# Nanobody substitutions against dynein light chain

The target is dynein light chain from leotiomyceta.

Target sequence: MASEKSDTHKQEAQIKSADMSEEMQQEAIEVATMAMEQFTIEKDIAQYIKKEFDSRKGATWHCIVGRNFGSFVTHETKHFIYFYLGHCAILLFKTQ

Starting nanobody (binder), numbered sequentially: EVQLVESGGGLVQAGGSLRLSCVASGIDIENEVMAWYRQPPGNERDWVATIVRQYTLLADSVKGRFTVSRDNAKNTLYLQMNSLEPEDTATYYCWDRFKKIWGQGTLVTVSS

Co-folded model of the target and the binder:
Amino acid sequence: MASEKSDTHKQEAQIKSADMSEEMQQEAIEVATMAMEQFTIEKDIAQYIKKEFDSRKGATWHCIVGRNFGSFVTHETKHFIYFYLGHCAILLFKTQ
Amino acid sequence: EVQLVESGGGLVQAGGSLRLSCVASGIDIENEVMAWYRQPPGNERDWVATIVRQYTLLADSVKGRFTVSRDNAKNTLYLQMNSLEPEDTATYYCWDRFKKIWGQGTLVTVSS
């Protein structure tokens, strides 16, 4: 099959929890991918994602990036996603 | 000029498989965010799958049954559809998110 080039890196994004439109979920994956290409330090990844969403979608977004963390947050309706790209856990949500 | 041309649609029995192709010209799909959408008869277009670099995202309704991939050398996006169900009947469209360009669509009909 023509799609066998990257057999070790077929990586499905894992949406663990979402209250977010499908369009915005796609955008979250796009922005997080770009952040992870540019940065390796988790706080820098989080900062890039937060700033990009503030710019595109308006303030105020919050982003946490790590591997293993608990969280409990209040968020604006339709503006919350928690997902994995590879081993990187990403929490992204908007308040007012 | 950017063009996206889908192919591989057809009639298939429930439980069967098809592979759709989307050949791109005028862009390098490696650098794009590419997606598949489908439009069931008489309904709106629904998102199916997206690929961004090495990462894929699939709609819940097709997880475990569909796979999205690409061959950068052929500048071609693929949708592998397995365990097809009658509700998968739709015209399937290739989409480039950055360029905001649709393909012409390819019809998939799944008979029970």

All structures and binding effects described here are computed, and none has been measured.

## Ile51Arg + Ala59His

What happens when two CDR2 positions become more polar? The design ranks higher and becomes the working design. Neither original residue holds a steady contact with the target, nor does Arg51 here, but His59 hydrogen-bonds to target Glu22. That bond may explain the gain, though the substitutions are not tested separately.

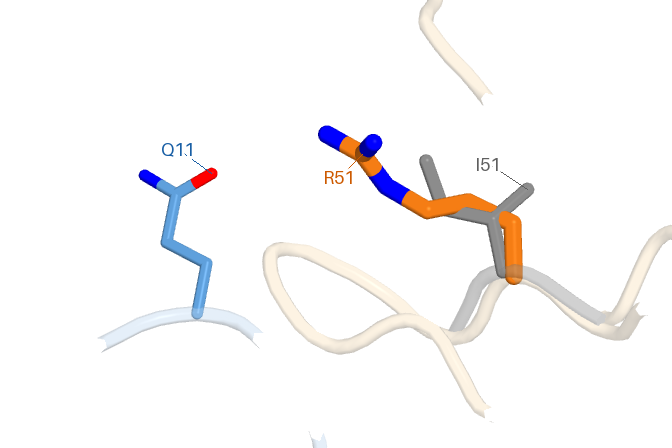
Ile51Arg near target Gln11, with the old side chain gray, the new one orange and target residues blue. The close-ups each come from a single predicted structure, whose polar contacts are dashed; the text follows the consensus of the predictions, so the two can differ.

## Asn31Arg + Phe98Leu

How does the binder fare with arginine in CDR1 and a smaller hydrophobic residue in CDR3? It ranks better, and both substitutions are carried forward. Asn31 has no lasting contact, while Arg31 just grazes target Glu37. Phe98 rests against target Glu30 and Met34, whereas Leu98 only brushes Glu30. These contacts do not account for the gain.

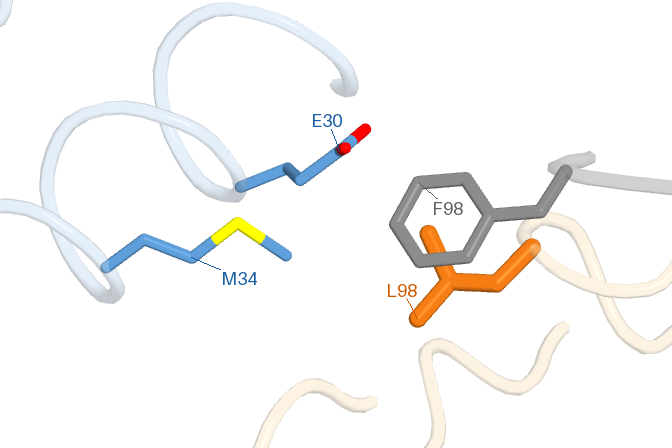
Phe98Leu with target Glu30 and Met34.

## Gln54Glu + Arg97Phe

What follows from adding an acid to CDR2 and an aromatic ring to CDR3? The design ranks far lower, with no reliable binding pose. In the working design, Gln54 makes a backbone hydrogen bond with target Gln11, and Arg97 forms salt bridges with Glu23, Glu27 and Glu30 on a target helix. Phenylalanine cannot pair with those acids, which makes it the likelier cause.

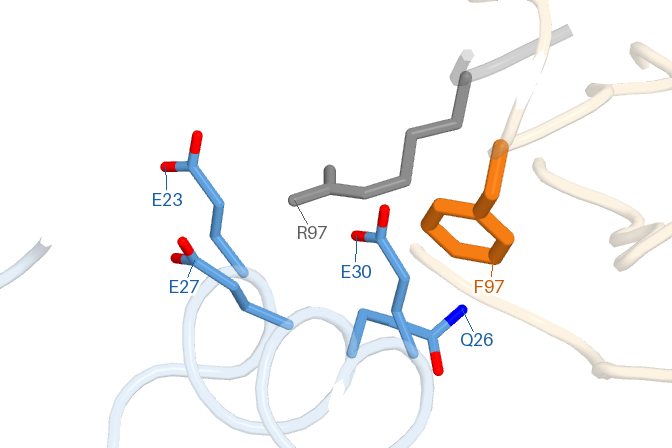
Arg97Phe with target Glu23, Gln26, Glu27 and Glu30.

## Arg51Ile + His59Ala

What if positions 51 and 59 return to their starting residues? The modelled interaction gets weaker, so Arg51 and His59 stay. In the working design, Arg51 now forms a salt bridge with target Asp7, and His59 bonds to target Glu22. Ile51 instead lies against target Lys10, and Ala59 hardly reaches Glu22. Binder Thr56 gains contact with Lys10, but binder Arg70 loses its backbone hydrogen bond to Asp7. Polar partners seem to suit these acids better.

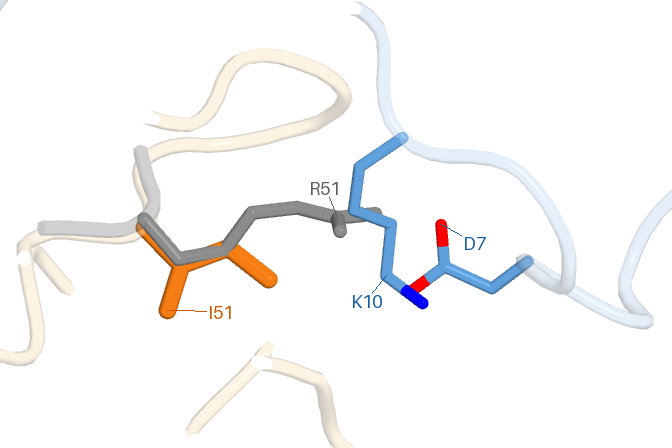
Arg51Ile with target Asp7 and Lys10.

## Tyr55Phe

Does the hydroxyl of this CDR2 tyrosine matter? The ranking is about the same without it, and the working design keeps Tyr55. Both rings sit against target Gln11, Thr33 and Leu85, suggesting that the ring supplies the useful contact.

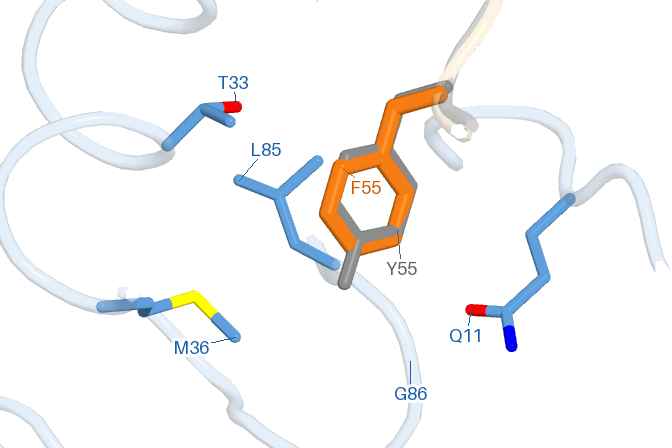
Tyr55Phe with target Gln11, Thr33, Met36, Leu85 and Gly86.

## Gln54Leu + Tyr55Leu

How do neighbouring leucines fare in CDR2? They rank far worse, and the binder finds no dependable pose. Gln54 had offered a backbone bond to target Gln11, and Tyr55 a broad surface against target Gln11, Thr33 and Leu85. Leucine might fill that space poorly or alter the loop, but neither substitution can be singled out.

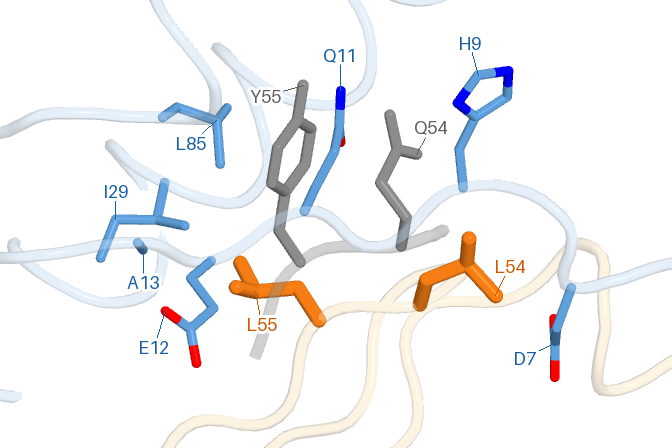
Gln54Leu + Tyr55Leu with target residues including Gln11, Ala13, Ile29 and Leu85.

## Val52Pro

What does proline do at this CDR2 position? It is expected to hurt greatly, leaving no trustworthy pose. Val52 nestles against Ile29 and Thr33 on the target helix. Proline restricts the backbone and lacks an amide hydrogen, so it probably distorts a loop that carries much of the interface.

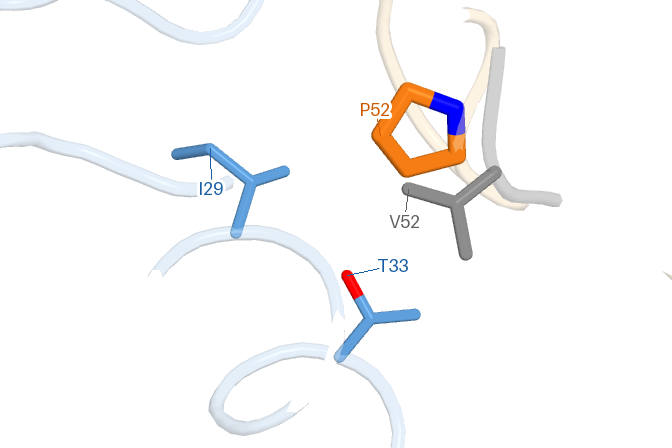
Val52Pro, laid onto the earlier design's pose, with target Ile29 and Thr33.

## Thr56Tyr

What does a large aromatic side chain do at CDR2 position 56? The modelled interaction gets stronger, and Tyr56 joins the working design. Thr56 pairs backbone to backbone with target Gln11 and Ala13. Tyrosine preserves those hydrogen bonds and also lies along target Lys10, Gln11 and Glu12. The likely benefit is that its ring covers the carbon-rich stems of these long polar side chains.

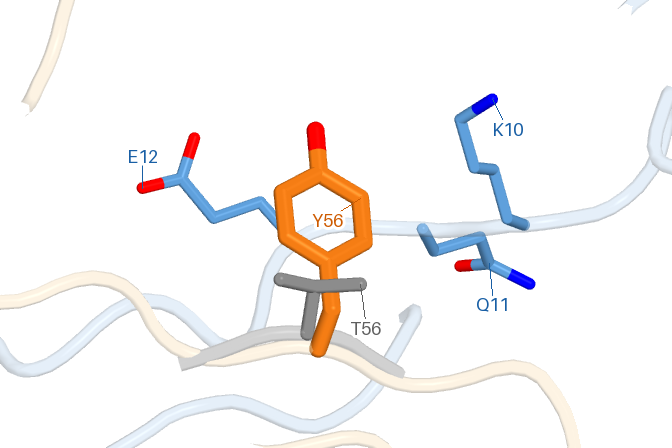
Thr56Tyr with target Lys10, Gln11 and Glu12.

## Arg51Leu + Tyr56Gly

What happens with leucine at 51 and no side chain at 56? The design ranks far lower. Leu51 has no stable contact to replace the salt bridge to target Asp7, and binder Arg70 also lets go of Asp7. Gly56 keeps the backbone bonds to target Gln11 and Ala13 but gives up the ring's contacts. Backbone pairing alone appears insufficient to offset these combined losses.

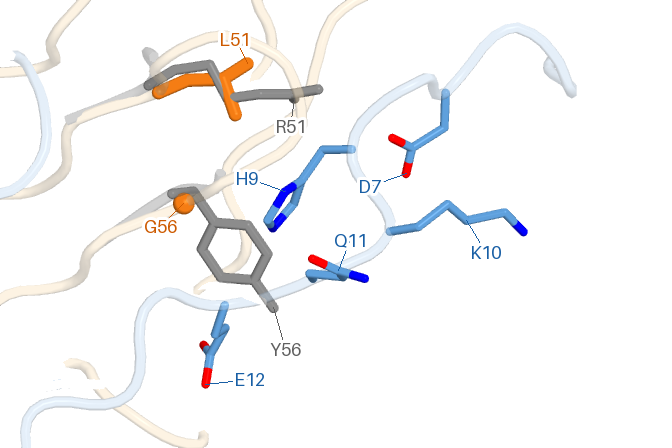
Arg51Leu + Tyr56Gly with target Asp7, His9, Lys10, Gln11 and Glu12.

## Arg97Gly

How does the binder respond to glycine at CDR3 position 97? It ranks far worse. The salt bridges to target Glu23, Glu27 and Glu30 vanish, and Gly97 makes no steady contact. Binder Lys100 picks up Glu23, but binder Trp47 loses target Gln26 and binder Arg53 no longer rests against target Glu37. This lone substitution suggests that Arg97 anchors the binder along the acidic helix.

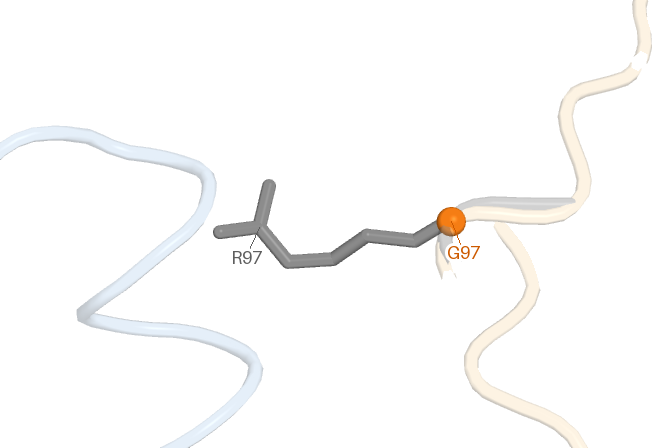
Arg97Gly, with the old binder laid onto the new pose and no target residue close enough to draw.

## Arg51Glu + Arg97Lys

What if one arginine becomes an acid and another becomes lysine? The modelled interaction gets much weaker. Glu51 trades the salt bridge with target Asp7 for one with target Lys10, while binder Arg70 loses Asp7 and sits near the like-charged Lys10. Lys97 bridges only to target Glu30 and lies close to the target's positive Arg56. Arginine's broad charged group probably spans the glutamates better, although the change at 51 may share the blame.

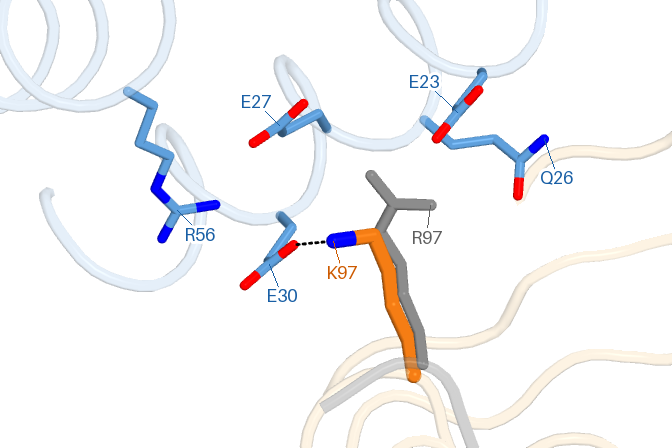
Arg97Lys with target Glu23, Gln26, Glu27, Glu30 and Arg56.

## Thr50Leu + Leu57Lys

What do longer side chains do at these CDR2 positions? The ranking barely moves, and the working design stays as it is. Leu50 gives up threonine's hydrogen bond to target Gln26 but touches both Gln26 and Ile29. Lys57 keeps leucine's contact with target Ile15 and also reaches Ile29. Framework Trp47 loses its bond to Gln26 and its contact with target Glu22. Added nonpolar contact may balance those losses.

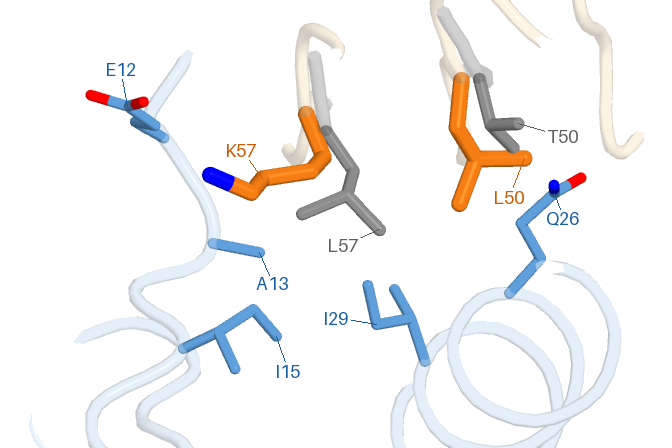
Thr50Leu + Leu57Lys with target Glu12, Ala13, Ile15, Gln26 and Ile29.

## Gln54Glu

What does glutamate at 54 do by itself? The design ranks about level, so Gln54 remains. Either residue makes the backbone bond to target Gln11, and binder Tyr78 gains a contact with target Ser3. This tolerance points to Arg97Phe as the trouble in the earlier pair, although the working design has since acquired Tyr56.

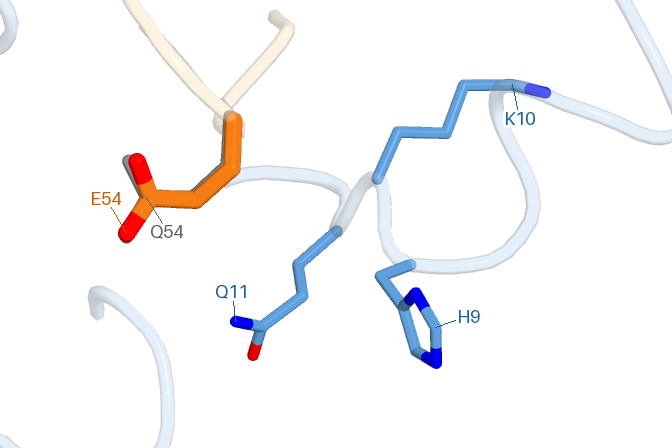
Gln54Glu with target His9, Lys10 and Gln11.

## Tyr56His + Leu98Asp

How do a smaller ring in CDR2 and an acid in CDR3 fare together? They are expected to hurt considerably. His56 retains the backbone pairing and its contact with target Gln11 and Glu12, but loses Lys10. Where Leu98 skimmed target Glu30, Asp98 sets a like charge beside it. Binder Arg97, Gln54 and Arg70 also lose their links to target Glu23, Gln11 and Asp7, respectively. Repulsion is a plausible contributor, though its share is unknown.

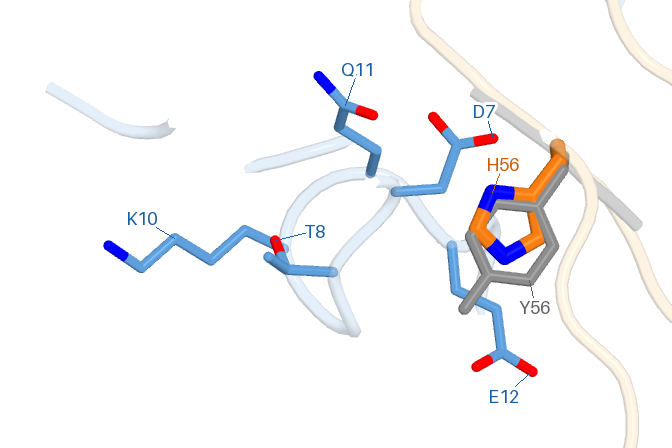
Tyr56His with target Asp7, Thr8, Lys10, Gln11 and Glu12.

## Tyr55Phe

Does the hydroxyl at 55 matter now that Tyr56 sits next door? Again the ranking is essentially unchanged, and Tyr55 is retained. Phenylalanine meets the same target residues, Gln11, Thr33 and Leu85, so the hydroxyl still looks dispensable.

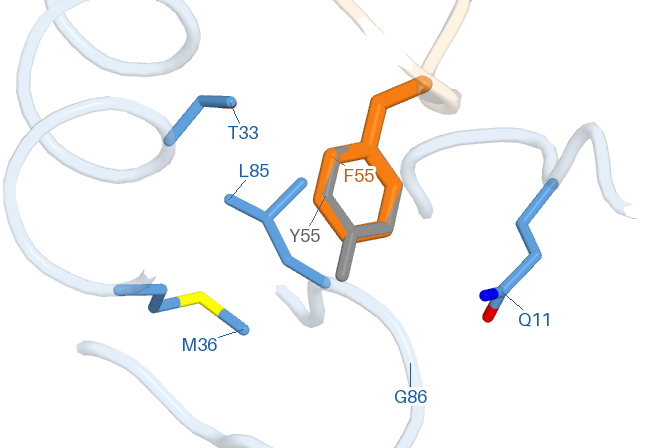
Tyr55Phe with target Gln11, Thr33, Met36, Leu85 and Gly86.

## Thr50Val + Tyr55Val

What happens with valine at both CDR2 positions? The design ranks lower. Val50 touches target Gln26 but cannot supply threonine's hydrogen bond. Val55 has the same target neighbours as tyrosine, presumably with less surface against them. Binder Trp47 shifts its hydrogen bond from Gln26 to target Glu22, binder Asp46 comes near that like charge, and binder His59 and Arg97 lose their bonds to Glu22 and Glu23, respectively. Either valine could be responsible.

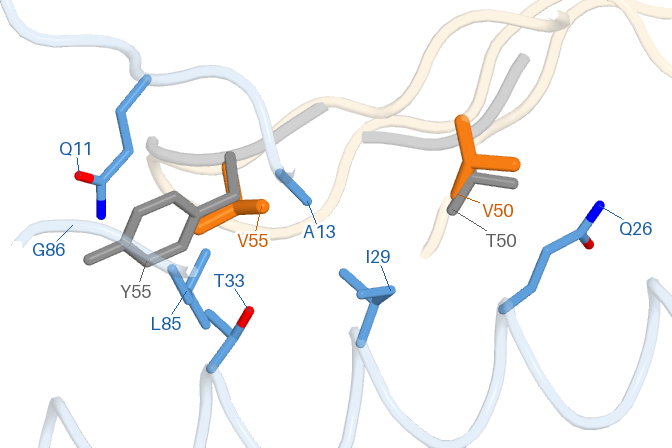
Thr50Val + Tyr55Val with target residues including Gln11, Gln26, Thr33 and Leu85.

## Tyr56Phe + Leu57Phe

How does the binder do with adjacent phenylalanines in CDR2? It ranks worse. Phe56 keeps tyrosine's contacts, and Phe57 extends beyond target Ile15 to Gln26 and Ile29. Binder Arg19 and Val68 gain links to target Glu4 and Lys10, respectively, while binder Trp47 loses its hydrogen bond to Gln26. Crowding near Gln26 is possible, but the contacts give no clear explanation.

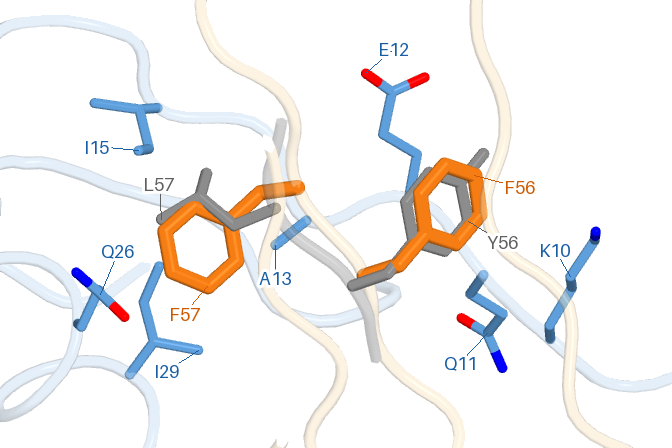
Tyr56Phe + Leu57Phe with target residues including Lys10, Glu12, Ile15, Gln26 and Ile29.

## Thr50Asn

Can another small polar residue stand in for Thr50? The modelled interaction gets weaker. Asn50 still touches target Gln26, but neither it nor binder Trp47 hydrogen-bonds there, while binder Val68 gains a backbone bond to target Lys10. The design with Leu50 lost the same bonds without ranking lower, so the difference may be that this one adds no contact with target Ile29 in return.

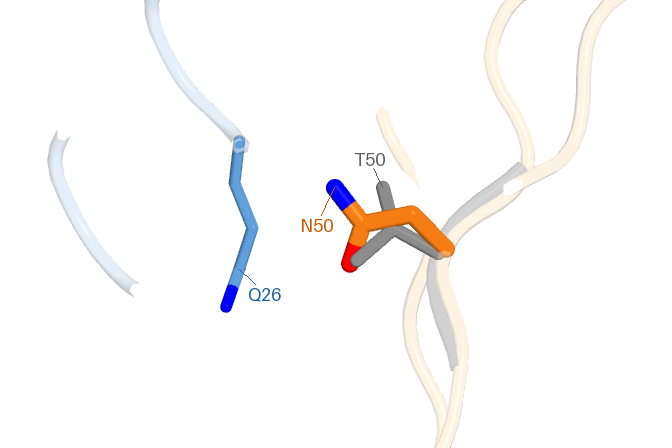
Thr50Asn with target Gln26.

## The resulting nanobody

The best design overall carries Asn31Arg + Ile51Arg + Thr56Tyr + Ala59His + Phe98Leu. It ranks far higher than the start, and its interface is predicted with confidence.

Final sequence: EVQLVESGGGLVQAGGSLRLSCVASGIDIEREVMAWYRQPPGNERDWVATRVRQYYLLHDSVKGRFTVSRDNAKNTLYLQMNSLEPEDTATYYCWDRLKKIWGQGTLVTVSS

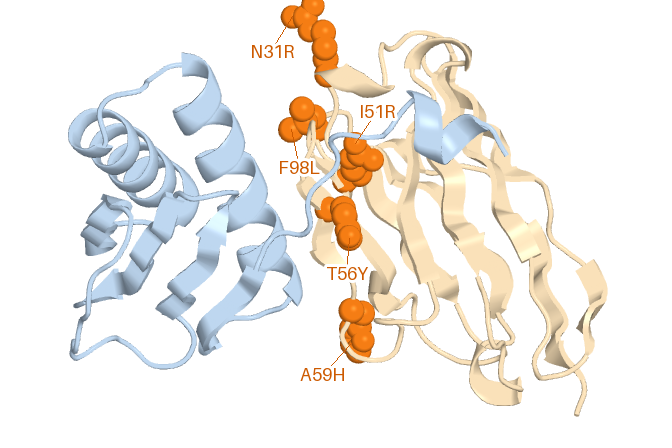
The whole final complex, with the target pale blue, the binder pale orange and the side chains that differ from the start as orange spheres.

## What this target wants from a binder

The predictions favor positive and polar side chains facing the target's acids. Binder Arg97 has the clearest support, spanning target Glu23, Glu27 and Glu30. Arg51 and His59, supported as a pair, meet target Asp7 and Glu22. Binder Arg53 and Lys63 add salt bridges to target Glu37 and Glu12, though neither is varied here.

They also favor a CDR2 whose backbone pairs with target Gln11 and Ala13 through positions 54 and 56. Glutamine or glutamate serves at 54, either tyrosine or phenylalanine fits at 55, and tyrosine at 56 adds cover over target Lys10 to Glu12. Binder Val52 and Leu57 provide compact nonpolar contact with target Thr33 and Ile15. Around target Gln26, the models favor keeping the hydrogen bonds from binder Thr50 and framework Tyr37 and Trp47, unless other contacts compensate.

The predictions argue most directly against glycine at 97, proline at 52 and asparagine at 50. With less certainty, because these come in pairs, they also disfavor other replacements for Arg97 or Arg51, an acid at 98, smaller side chains at 55 or 56, and phenylalanine at both 56 and 57.